The target was a BolA-like protein from a eukaryote, possibly one domain of a longer chain, and the binder was an antibody Fv with a heavy (H:) and a light (L:) chain, each numbered sequentially.

Target sequence: MGVSKKVVEAALQSKLNPTFLSVLDTSGGCGASFMVEIASAAFEGKRLLERHRLVNAALADEMKEIHALSVTKALTPQQWQEQAQTSKTS

Starting binder: VH: QVQLVQSGAEVKKPGASVKVSCKASGYTSANDGIHWVRQAPGQRLEWMGDIEIFPGKSGYNQKFKGRVTITRDTSASTAYMELSSLRSEDTAVYYCARGDVYGIQSWGQGTLVTVSS VL: DIVMTQSPLSLPVTPGEPASISCRSRQSLVDRYGLITLAWYLQKPGQSPQLLIYKVSNRFSGVPDRFSGSGSGTDFTLKISRVEAEDVGVYYCFQYPDDVGTFGGGTKLEIK

A model of the two together, with the target as the first chain:
């Protein structure tokens, strides 16, 4: 029942080779819900919905056991750096 | 927290073009897009298109393809929608709105565009 | 080319009673990509639309828990457990598959 955070991290690392990855279990440790922030060159040239599709595809096997997945950031490495600069100036 | 302020009402003649601006203030996320939605008097909401904050790519409702251009100026935190070859049926309130791929969370006040001869 | 059909078109409700609004698509919105973007909006008289529900069933911040969404495949429902006077307006379902947004035709909720 559920999937460990480490399994989710490994799948995303393996398939998307992120330069930044944050996976948070939002189900109190039950492995049923996750929030993902990810930066990957695999997102270059792609619109936001397609980026979310890539994340879901990378987790296709894990999604059989996950009840909810929230991808709150799906950015290229350059976009990740740019949003960090904007946050500093606020 | 995000506020969207649109440019003021416009009166145009058929065949002209209109360009509506939408300025975002407050905190904004790079992982959002700006949508344009119109509503003719007494009619339902109609999605026109959008533009992503990054990388700035646009998408359009095929009904308006060829007549609508959506752009943005990231340094001014402003998006624009330009509609050309105006017709009387283009009379509507035009909204800009900001959100992610799952939901549009912040809406501008709307801009009335009236097309009359 | 997705068509969103809402029913009913007009929904008069006595305050305190439940309301149910249906949204149907001609094609399934889920299985192709593992994502669903079905959302519900309320446009109160004279106002801009506001988000109520996203991803079928998630209430947006500040939305009262009397609002709930459900559904799958081609059929989706917005329910209001106890209608209040402030709920008057037009309800729209919306989806954003393949980077193209589509609104349903709207359901006007009125107090009778």
């Amino acid at each position: 029942m559920g999937v460990s955070k480490k399994v989710v991290e490994a799948a995303l690392q393996s398939k998307l080779n992120p330069t930044f990855l944050s996976v948070l279990d939002t189900s109190g440790g039950c492995g049923a819900s996750f929030m993902v922030e990810i930066a990957s060159a695999a997102f270059e040239g792609k619109r936001l919905l397609e980026r979310h599709r890539l994340v879901n595809a990378a987790l296709a096997d894990e999604m059989k056991e996950i009840h909810a997945l929230s991808v709150t950031k799906a950015l290229t490495p350059q976009q990740w750096q740019e949003q960090a600069q904007t946050s500093k100036t606020s | 927290q995000v506020q969207l302020v649109q440019s003021g009402a416009e009166v145009k003649k058929p065949g002209a073009s209109v360009k509506v601006s939408c300025k975002a203030s407050g905190y904004t996320s790079a992982n959002d897009g700006i949508h344009w939605v119109r509503q003719a008097p007494g009619q339902r909401l109609e999605w026109m298109g959008d533009i992503e904050i990054f990388p700035g790519k646009s998408g359009y409702n095929q009904k308006f393809k060829g007549r609508v251009t959506i752009t943005r100026d990231t340094s001014a935190s402003t998006a624009y929608m330009e509609l050309s070859s105006l017709r009387s049926e283009d009379t509507a309130v035009y909204y800009c709105a900001r959100g992610d791929v799952y939901g549009i969370q912040s809406w501008g006040q709307g801009t009335l565009v009236t097309v009359s001869s | 080319d997705i068509v969103m059909t809402q029913s009913p078109l007009s929904l008069p409700v006595t305050p305190g009673e439940p309301a149910s609004i249906s949204c149907r698509s001609r094609q399934s919105l889920v299985d192709r990509y593992g994502l669903i973007t079905l959302a519900w909006y309320l446009q109160k008289p004279g106002q801009s639309p506001q988000l109520l529900i996203y991803k079928v069933s998630n209430r947006f911040s500040g939305v009262p828990d009397r609002f709930s969404g459900s559904g799958s495949g081609t059929d989706f429902t917005l329910k209001i457990s106890r209608v209040e006077a402030e709920d008057v307006g037009v309800y729209y379902c919306f989806q954003y598959p393949d980077d193209v947004g589509t609104f349903g035709g709207g359901t006007k909720l009125e107090i009778k």

The judgements of binding given here were derived from scores on predicted structures of the interface, so structures and outcomes alike were computed, not measured.

The first variant carried H:Asp50→Ser/L:Asp99→Leu. In the parent, H:Asp50 in CDR-H2 formed a salt bridge with target Arg47, and L:Asp99 in CDR-L3 lay against the same arginine. Once the variant was adopted, the binder was predicted to bind the target far more loosely, and the parent was retained. The complex was not placed confidently, so no new contacts could be read. Both mutations removed a negative charge near a positively charged arginine, which probably contributed, although their effects were not separated.

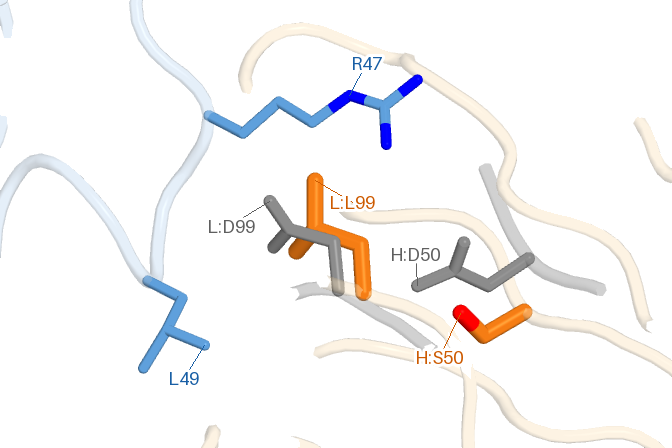
Close-up of L:Asp99→Leu and H:Asp50→Ser, with the old side chains in gray, the new ones in orange, and target Arg47 and Leu49 in blue. Throughout, dashed lines are the polar contacts of just the one model drawn; the description keeps to bonds found in a majority of the models.

The second variant combined H:Pro55→Ser/L:Leu35→Ile. H:Pro55, in CDR-H2, made only marginal contact with target Lys46, Arg51 and Gln79, whereas L:Leu35, in CDR-L1, rested against target His52 and Arg53. Under these mutations the interface was predicted to become stronger, and the variant became the parent. L:Ile35 now also reached target Leu49 and Asn56, while H:Ser55 kept a slight contact with Gln79. Elsewhere, H:Asn31 gained a hydrogen bond to His52, but H:Lys57 lost its contacts with Gly45 and Arg47. The broader hydrophobic contact of L:Ile35 may explain the gain, though H:Ser55 cannot be excluded.

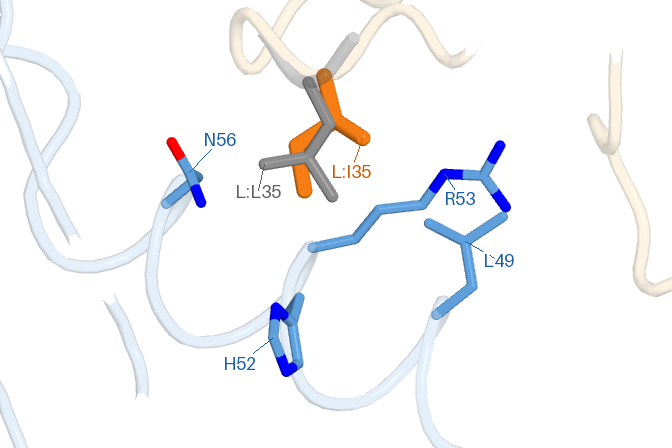
Close-up of L:Leu35→Ile with target Leu49, His52, Arg53 and Asn56.

Next came H:Val101→Ala/H:Tyr102→Arg, both in CDR-H3. H:Val101 lay against target Leu48, Leu49 and His52, and H:Tyr102 formed a hydrogen bond to His52. The pair was predicted to hurt binding to the target severely, and the parent was kept. No reliable placement was obtained for the new residues. Alanine offers less hydrophobic surface than valine, and this may have weakened the contact with the leucines; the share due to H:Arg102 is unknown.

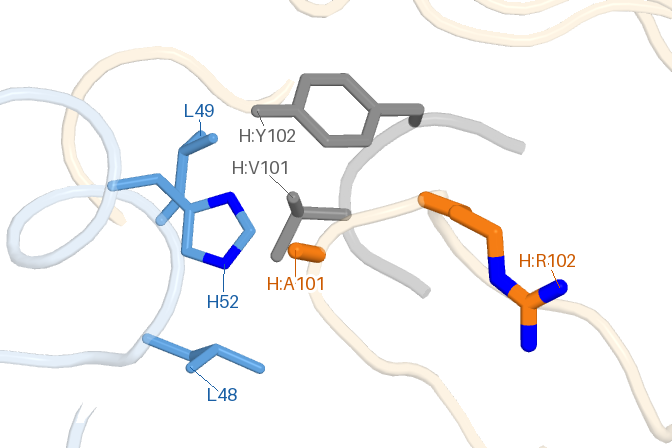
Close-up of H:Val101→Ala and H:Tyr102→Arg with target Leu48, Leu49 and His52.

The following variant carried H:Gly59→Gln/L:Tyr96→Trp. H:Gly59, in CDR-H2, just met target Arg47, and L:Tyr96, in CDR-L3, had similarly slight contact with Arg47 and Leu49. In this variant, recognition of the target was predicted to be far poorer than in the parent, which remained in place. The model gave no trustworthy contacts for either new side chain. Both are larger than the residues they replaced, so crowding near Arg47 is a possible cause, but neither mutation was tested alone.

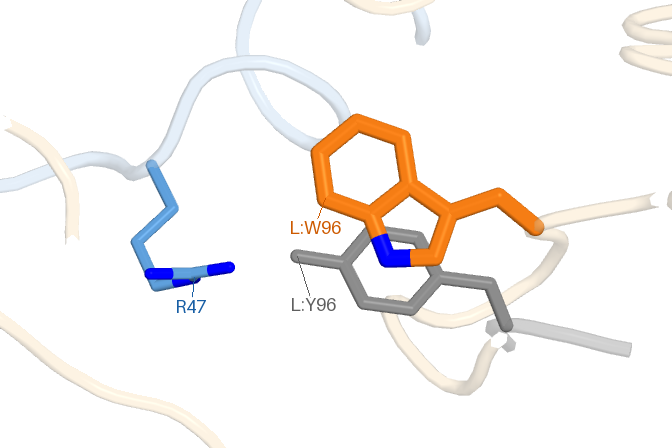
Close-up of L:Tyr96→Trp with target Arg47.

Two CDR-L1 positions were then changed together, as L:Asp31→Asn/L:Tyr33→Val. L:Asp31 formed a salt bridge with target Arg53, and L:Tyr33 lay against Asn56 and Ala57. With these mutations introduced, the predicted verdict for binding was no change, and the parent was not replaced. L:Asn31 made no lasting contact with the target, and L:Val33 retained only Ala57. The backbone of L:Ile35 gained a hydrogen bond to Arg53, while H:Tyr102 lost its bond to His52. The new backbone bond may have partly offset the lost charge pairing.

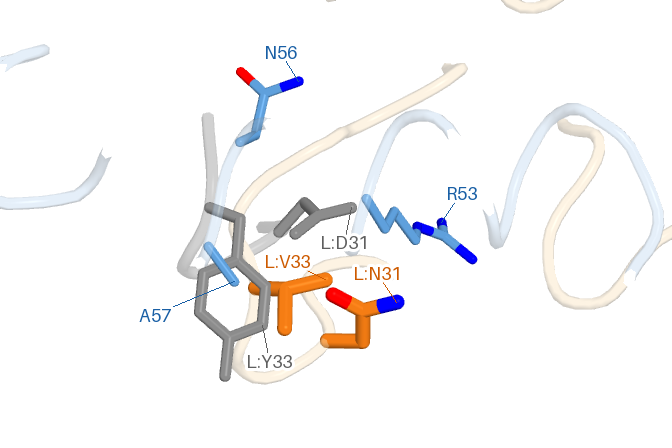
Close-up of L:Tyr33→Val and L:Asp31→Asn with target Arg53, Asn56 and Ala57.

The variant H:Phe54→Ile/H:Val101→Ile altered CDR-H2 and CDR-H3. H:Phe54 lay against target Leu75, Gln79 and Gln83, and H:Val101 against Leu48, Leu49 and His52. Once it was adopted, the binder was predicted to bind the target more tightly, and it became the new parent. H:Ile54 kept Leu75 and Gln79 but gave up Gln83; H:Ile101 touched the same three residues as valine had. H:Lys57 regained Gly45 and Arg47, whereas the hydrogen bonds from H:Asn31 and H:Tyr102 to His52 disappeared. Isoleucine's slightly larger hydrophobic side chain at position 101 may have helped, but the two mutations were not separated.

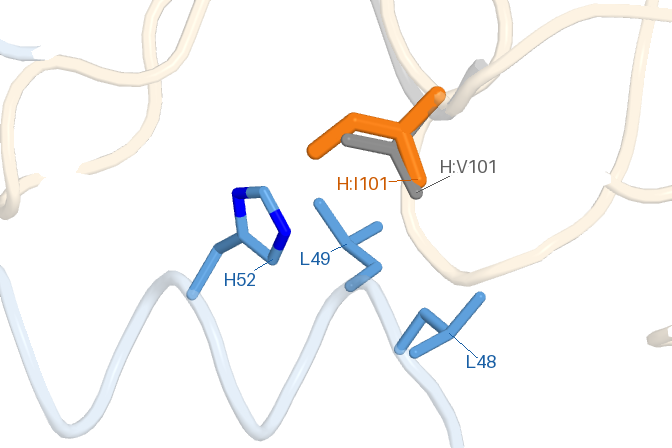
Close-up of H:Val101→Ile with target Leu48, Leu49 and His52.

In CDR-H1, H:Asn31→Lys/H:Asp32→Pro was examined. The side chain of H:Asn31 formed a hydrogen bond to the backbone of target Thr72, while H:Asp32 had no steady contact with the target. Under these mutations the interface was predicted to become much weaker, so the parent stood. The new contacts could not be established with confidence. Lysine is longer than asparagine and positively charged, and may not have fitted where the smaller amide had; proline, which restricts the backbone, could equally have been responsible.

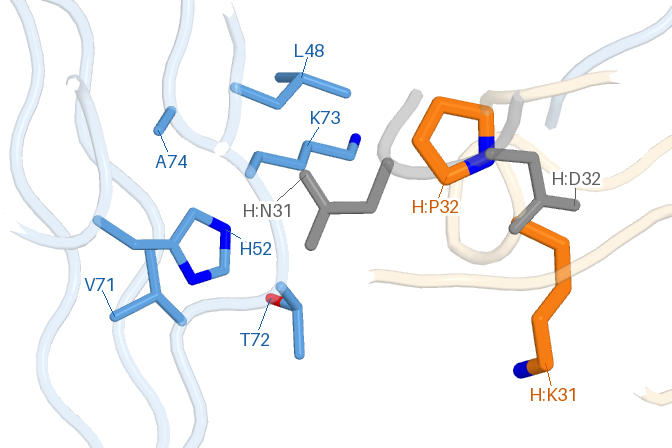
Close-up of H:Asn31→Lys and H:Asp32→Pro, with the variant laid onto the earlier design's pose, and target Leu48, His52, Val71, Thr72, Lys73 and Ala74.

Position 31 was changed again in H:Asn31→Leu/H:Ile54→Tyr. As before, H:Asn31 was bonded to the backbone of Thr72, and H:Ile54 lay against target Leu75 and Gln79. This combination was predicted to hurt binding to the target badly, and the parent was kept. The computed complex was too uncertain for its contacts to be interpreted. Leucine cannot form the side-chain hydrogen bond that asparagine made, a likely part of the loss, although H:Tyr54 may also have contributed.

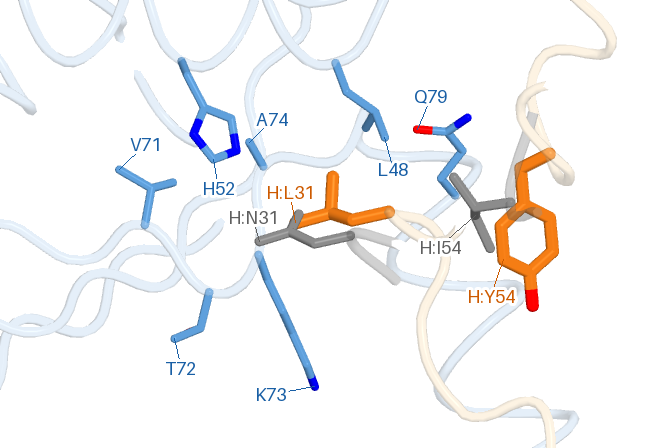
Close-up of H:Asn31→Leu and H:Ile54→Tyr with target Leu48, His52, Val71, Thr72, Lys73, Ala74 and Gln79.

The variant H:Glu52→Thr/H:Gly59→Glu affected CDR-H2 alone. H:Glu52 formed a salt bridge with target Arg47, a hydrogen bond to the backbone of Leu48, and close contacts with both residues; H:Gly59 touched Arg47 only lightly. In this variant, recognition of the target was predicted to be far poorer than in the parent, which was retained. No dependable pose emerged. Threonine has no charge with which to pair with Arg47, and the new glutamate at position 59 evidently did not compensate.

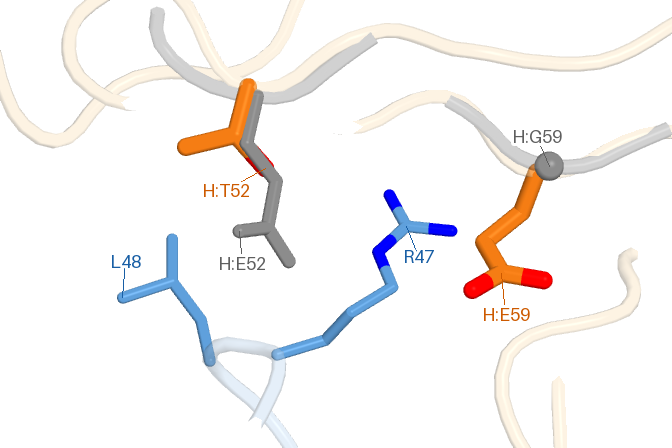
Close-up of H:Glu52→Thr and H:Gly59→Glu, with the variant laid onto the earlier design's pose, and target Arg47 and Leu48.

In the light chain, L:Ile35→Phe/L:Asp99→Phe was introduced. L:Ile35 contacted target Leu49, His52, Arg53 and Asn56, and L:Asp99 lay against Arg47. The predicted verdict for binding was marked impairment, and the parent was unchanged. The position of the variant on the target remained unresolved. Phenylalanine is bulkier than isoleucine at position 35 and lacks the charge of aspartate at position 99; either difference might account for the result.

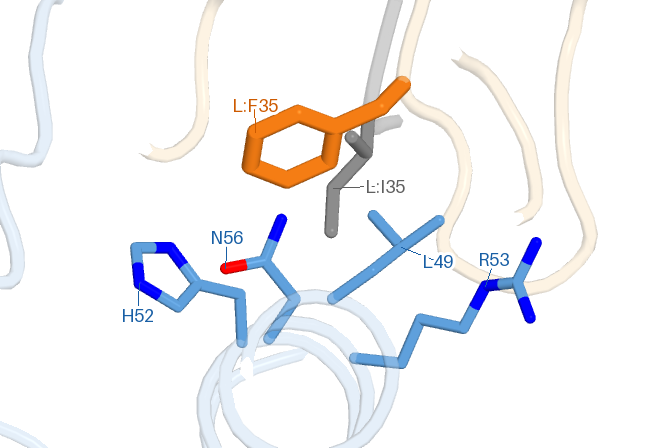
Close-up of L:Ile35→Phe, with the variant laid onto the earlier design's pose, and target Leu49, His52, Arg53 and Asn56.

H:Asp50→Glu/L:Tyr96→Arg followed. H:Asp50 held its salt bridge with target Arg47, near which L:Tyr96 made slight contact, as it did with Leu49. Once this variant was adopted, the binder was predicted to bind the target about as before, and the parent was kept. H:Glu50 preserved the salt bridge, as expected of another acidic residue. L:Arg96 placed a like charge close to Arg47, but L:Asp99 now paired with that arginine and also met Leu49. L:Asp98 lost its salt bridge with Arg53.

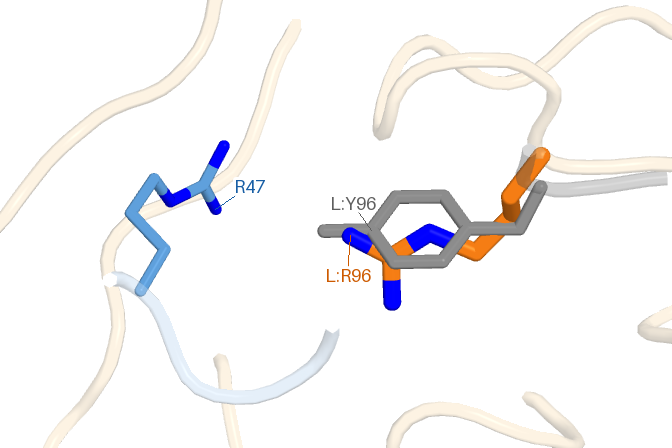
Close-up of L:Tyr96→Arg with target Arg47.

The variant H:Gly33→Gln/H:Ile104→Leu involved two residues, in CDR-H1 and CDR-H3, that had no steady contact with the target. Under these mutations the interface was predicted to become stronger, and the variant was taken forward as the parent. H:Gln33 came into slight contact with target Arg47 and Leu48, while H:Leu104 still did not touch the target. These small changes do not adequately explain the improvement.

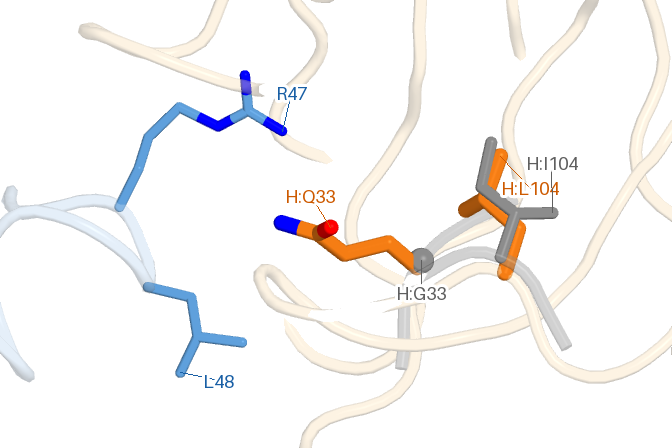
Close-up of H:Gly33→Gln and H:Ile104→Leu with target Arg47 and Leu48.

H:Lys57→Leu/H:Gly103→Ala was considered next. H:Lys57, in CDR-H2, lay against target Gly45 and Arg47, and H:Gly103, in CDR-H3, had no steady contact. The pair was predicted to help binding to the target, and it became the parent. H:Leu57 kept Arg47 but not Gly45, and H:Ala103 remained clear of the target. H:Ala30 gained contact with Lys73, and H:Asn31 exchanged its bond to the backbone of Thr72 for one to His52. Removing a positive charge beside Arg47 probably relieved some repulsion, though H:Ala103 was not tested separately.

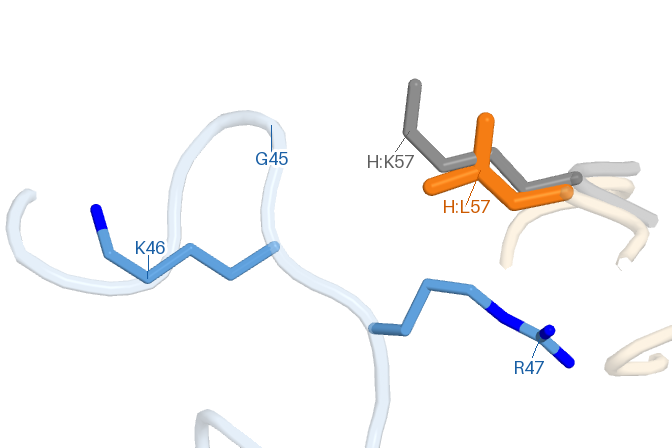
Close-up of H:Lys57→Leu with target Gly45, Lys46 and Arg47.

Tryptophan was then placed at two contact positions, as H:Glu52→Trp/L:Ile35→Trp. H:Glu52 still made its salt bridge with target Arg47 and its hydrogen bond to the backbone of Leu48; L:Ile35 lay against Leu49, His52 and Arg53. In this variant, recognition of the target was predicted to be far poorer than in the parent, which was retained. No contacts could be assigned reliably. The lost negative charge at position 52 and the greater bulk at position 35 are both plausible causes.

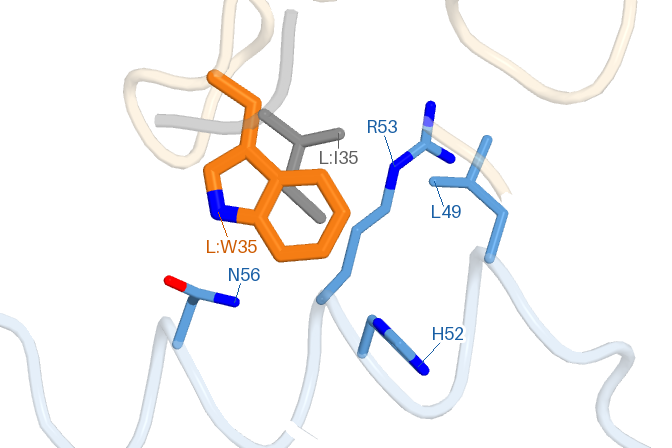
Close-up of L:Ile35→Trp with target Leu49, His52, Arg53 and Asn56.

The variant H:Gly59→Asp/L:Ile35→Thr began from a slight contact between H:Gly59 and target Arg47, and from the contacts of L:Ile35 with Leu49, His52 and Arg53. With these mutations introduced, the predicted verdict for binding was severe impairment, and the parent remained. H:Asp59 gained a salt bridge with Arg47, and L:Thr35 a hydrogen bond to Asn56. However, L:Thr35 lost the three earlier contacts, and H:Ala30 lost Lys73. Replacing hydrophobic surface with a smaller, more polar side chain probably cost more than the new polar contacts returned.

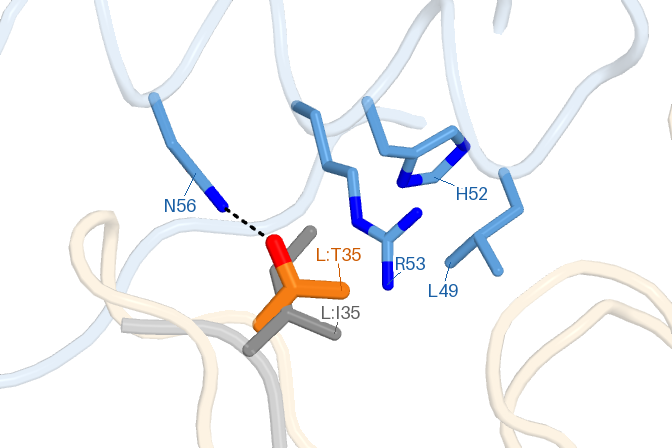
Close-up of L:Ile35→Thr with target Leu49, His52, Arg53 and Asn56.

H:Asp32→Ile/H:Asp50→Tyr returned to two earlier positions. H:Asp32 touched target Leu48 slightly, and H:Asp50 formed its salt bridge with Arg47. Once this variant was adopted, the binder was predicted to bind the target far more loosely, and the parent was kept. H:Tyr50 made a hydrogen bond to Arg47 in place of the salt bridge, and H:Ile32 had no steady contact. H:Glu52 lost its own salt bridge with Arg47, and H:Asn31 its bonds to His52 and the backbone of Val71. L:Asp99 gained a salt bridge with Arg47, but this apparently did not make up for the lost acidic contacts.

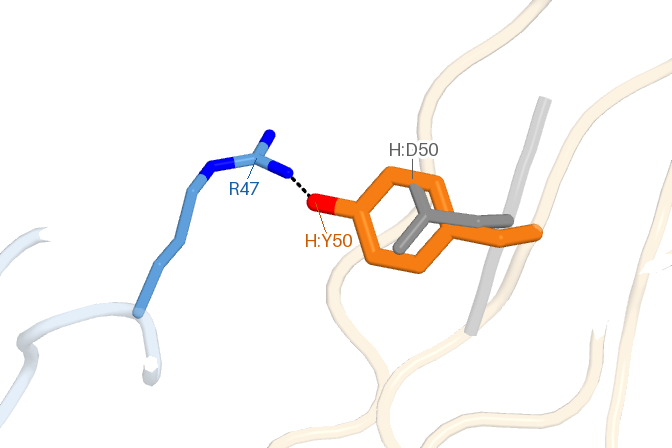
Close-up of H:Asp50→Tyr with target Arg47.

The last variant was L:Ile35→Gln/L:Asp98→Glu. L:Ile35 again lay against target Leu49, His52 and Arg53, and L:Asp98 formed a salt bridge with Arg53. Under these mutations the interface was predicted to become weaker, and the parent was not replaced. L:Glu98 preserved the salt bridge, but L:Gln35 made only slight contacts with Leu49, His52, Arg53 and Asn56, and the backbone bond from L:Tyr33 to Asn56 was lost. The polar glutamine probably suited the hydrophobic contact less well than isoleucine.

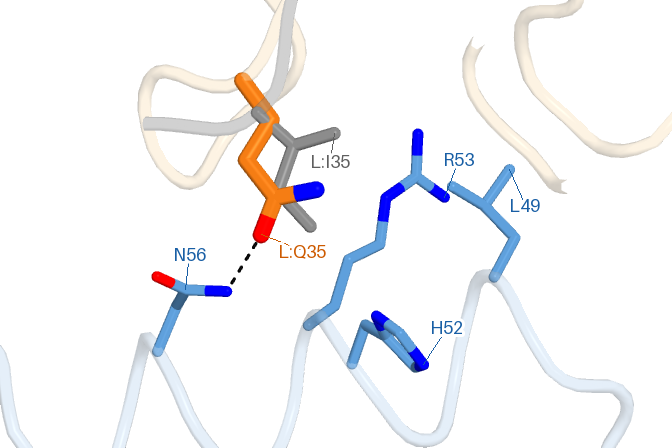
Close-up of L:Ile35→Gln with target Leu49, His52, Arg53 and Asn56.

The best design was therefore the parent established by H:Lys57→Leu/H:Gly103→Ala, which also carried the mutations accepted before it. It was predicted to bind far better than the starting binder.

Final binder: VH: QVQLVQSGAEVKKPGASVKVSCKASGYTSANDQIHWVRQAPGQRLEWMGDIEIISGLSGYNQKFKGRVTITRDTSASTAYMELSSLRSEDTAVYYCARGDIYALQSWGQGTLVTVSS VL: DIVMTQSPLSLPVTPGEPASISCRSRQSLVDRYGIITLAWYLQKPGQSPQLLIYKVSNRFSGVPDRFSGSGSGTDFTLKISRVEAEDVGVYYCFQYPDDVGTFGGGTKLEIK

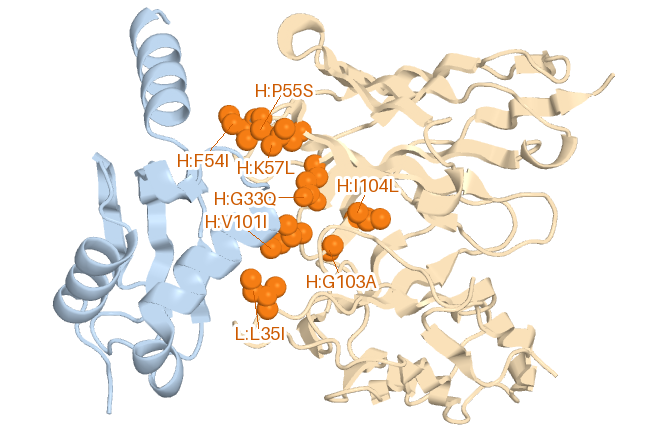
The whole final complex, with the target in pale blue, the binder in pale orange, and the side chains that differ from the start shown as orange spheres.

Taken together, the predictions favored a binder that surrounds target Arg47 with negative charge. Position H:50 appeared to need an acidic residue: glutamate was tolerated, whereas serine and tyrosine accompanied large losses. H:Glu52 was likewise best left intact. Leucine at H:57 was preferred to lysine beside this arginine. An added acid at H:59 brought no benefit in the combinations tried, even when it paired with Arg47.

Around target Leu48, Leu49 and His52, the predictions favored medium-sized aliphatic side chains, with isoleucine at H:101 and L:35. At L:35, aromatic and polar replacements all coincided with poorer predicted binding. Isoleucine at H:54 suited Leu75 and Gln79, and asparagine at H:31 was best retained for its hydrogen bonds. On the light chain, acidic residues at L:98 and L:99 seemed worth keeping near Arg53 and Arg47, while L:31 and L:33 were more tolerant. Because every variant combined two mutations, these preferences remain provisional until each is tested alone.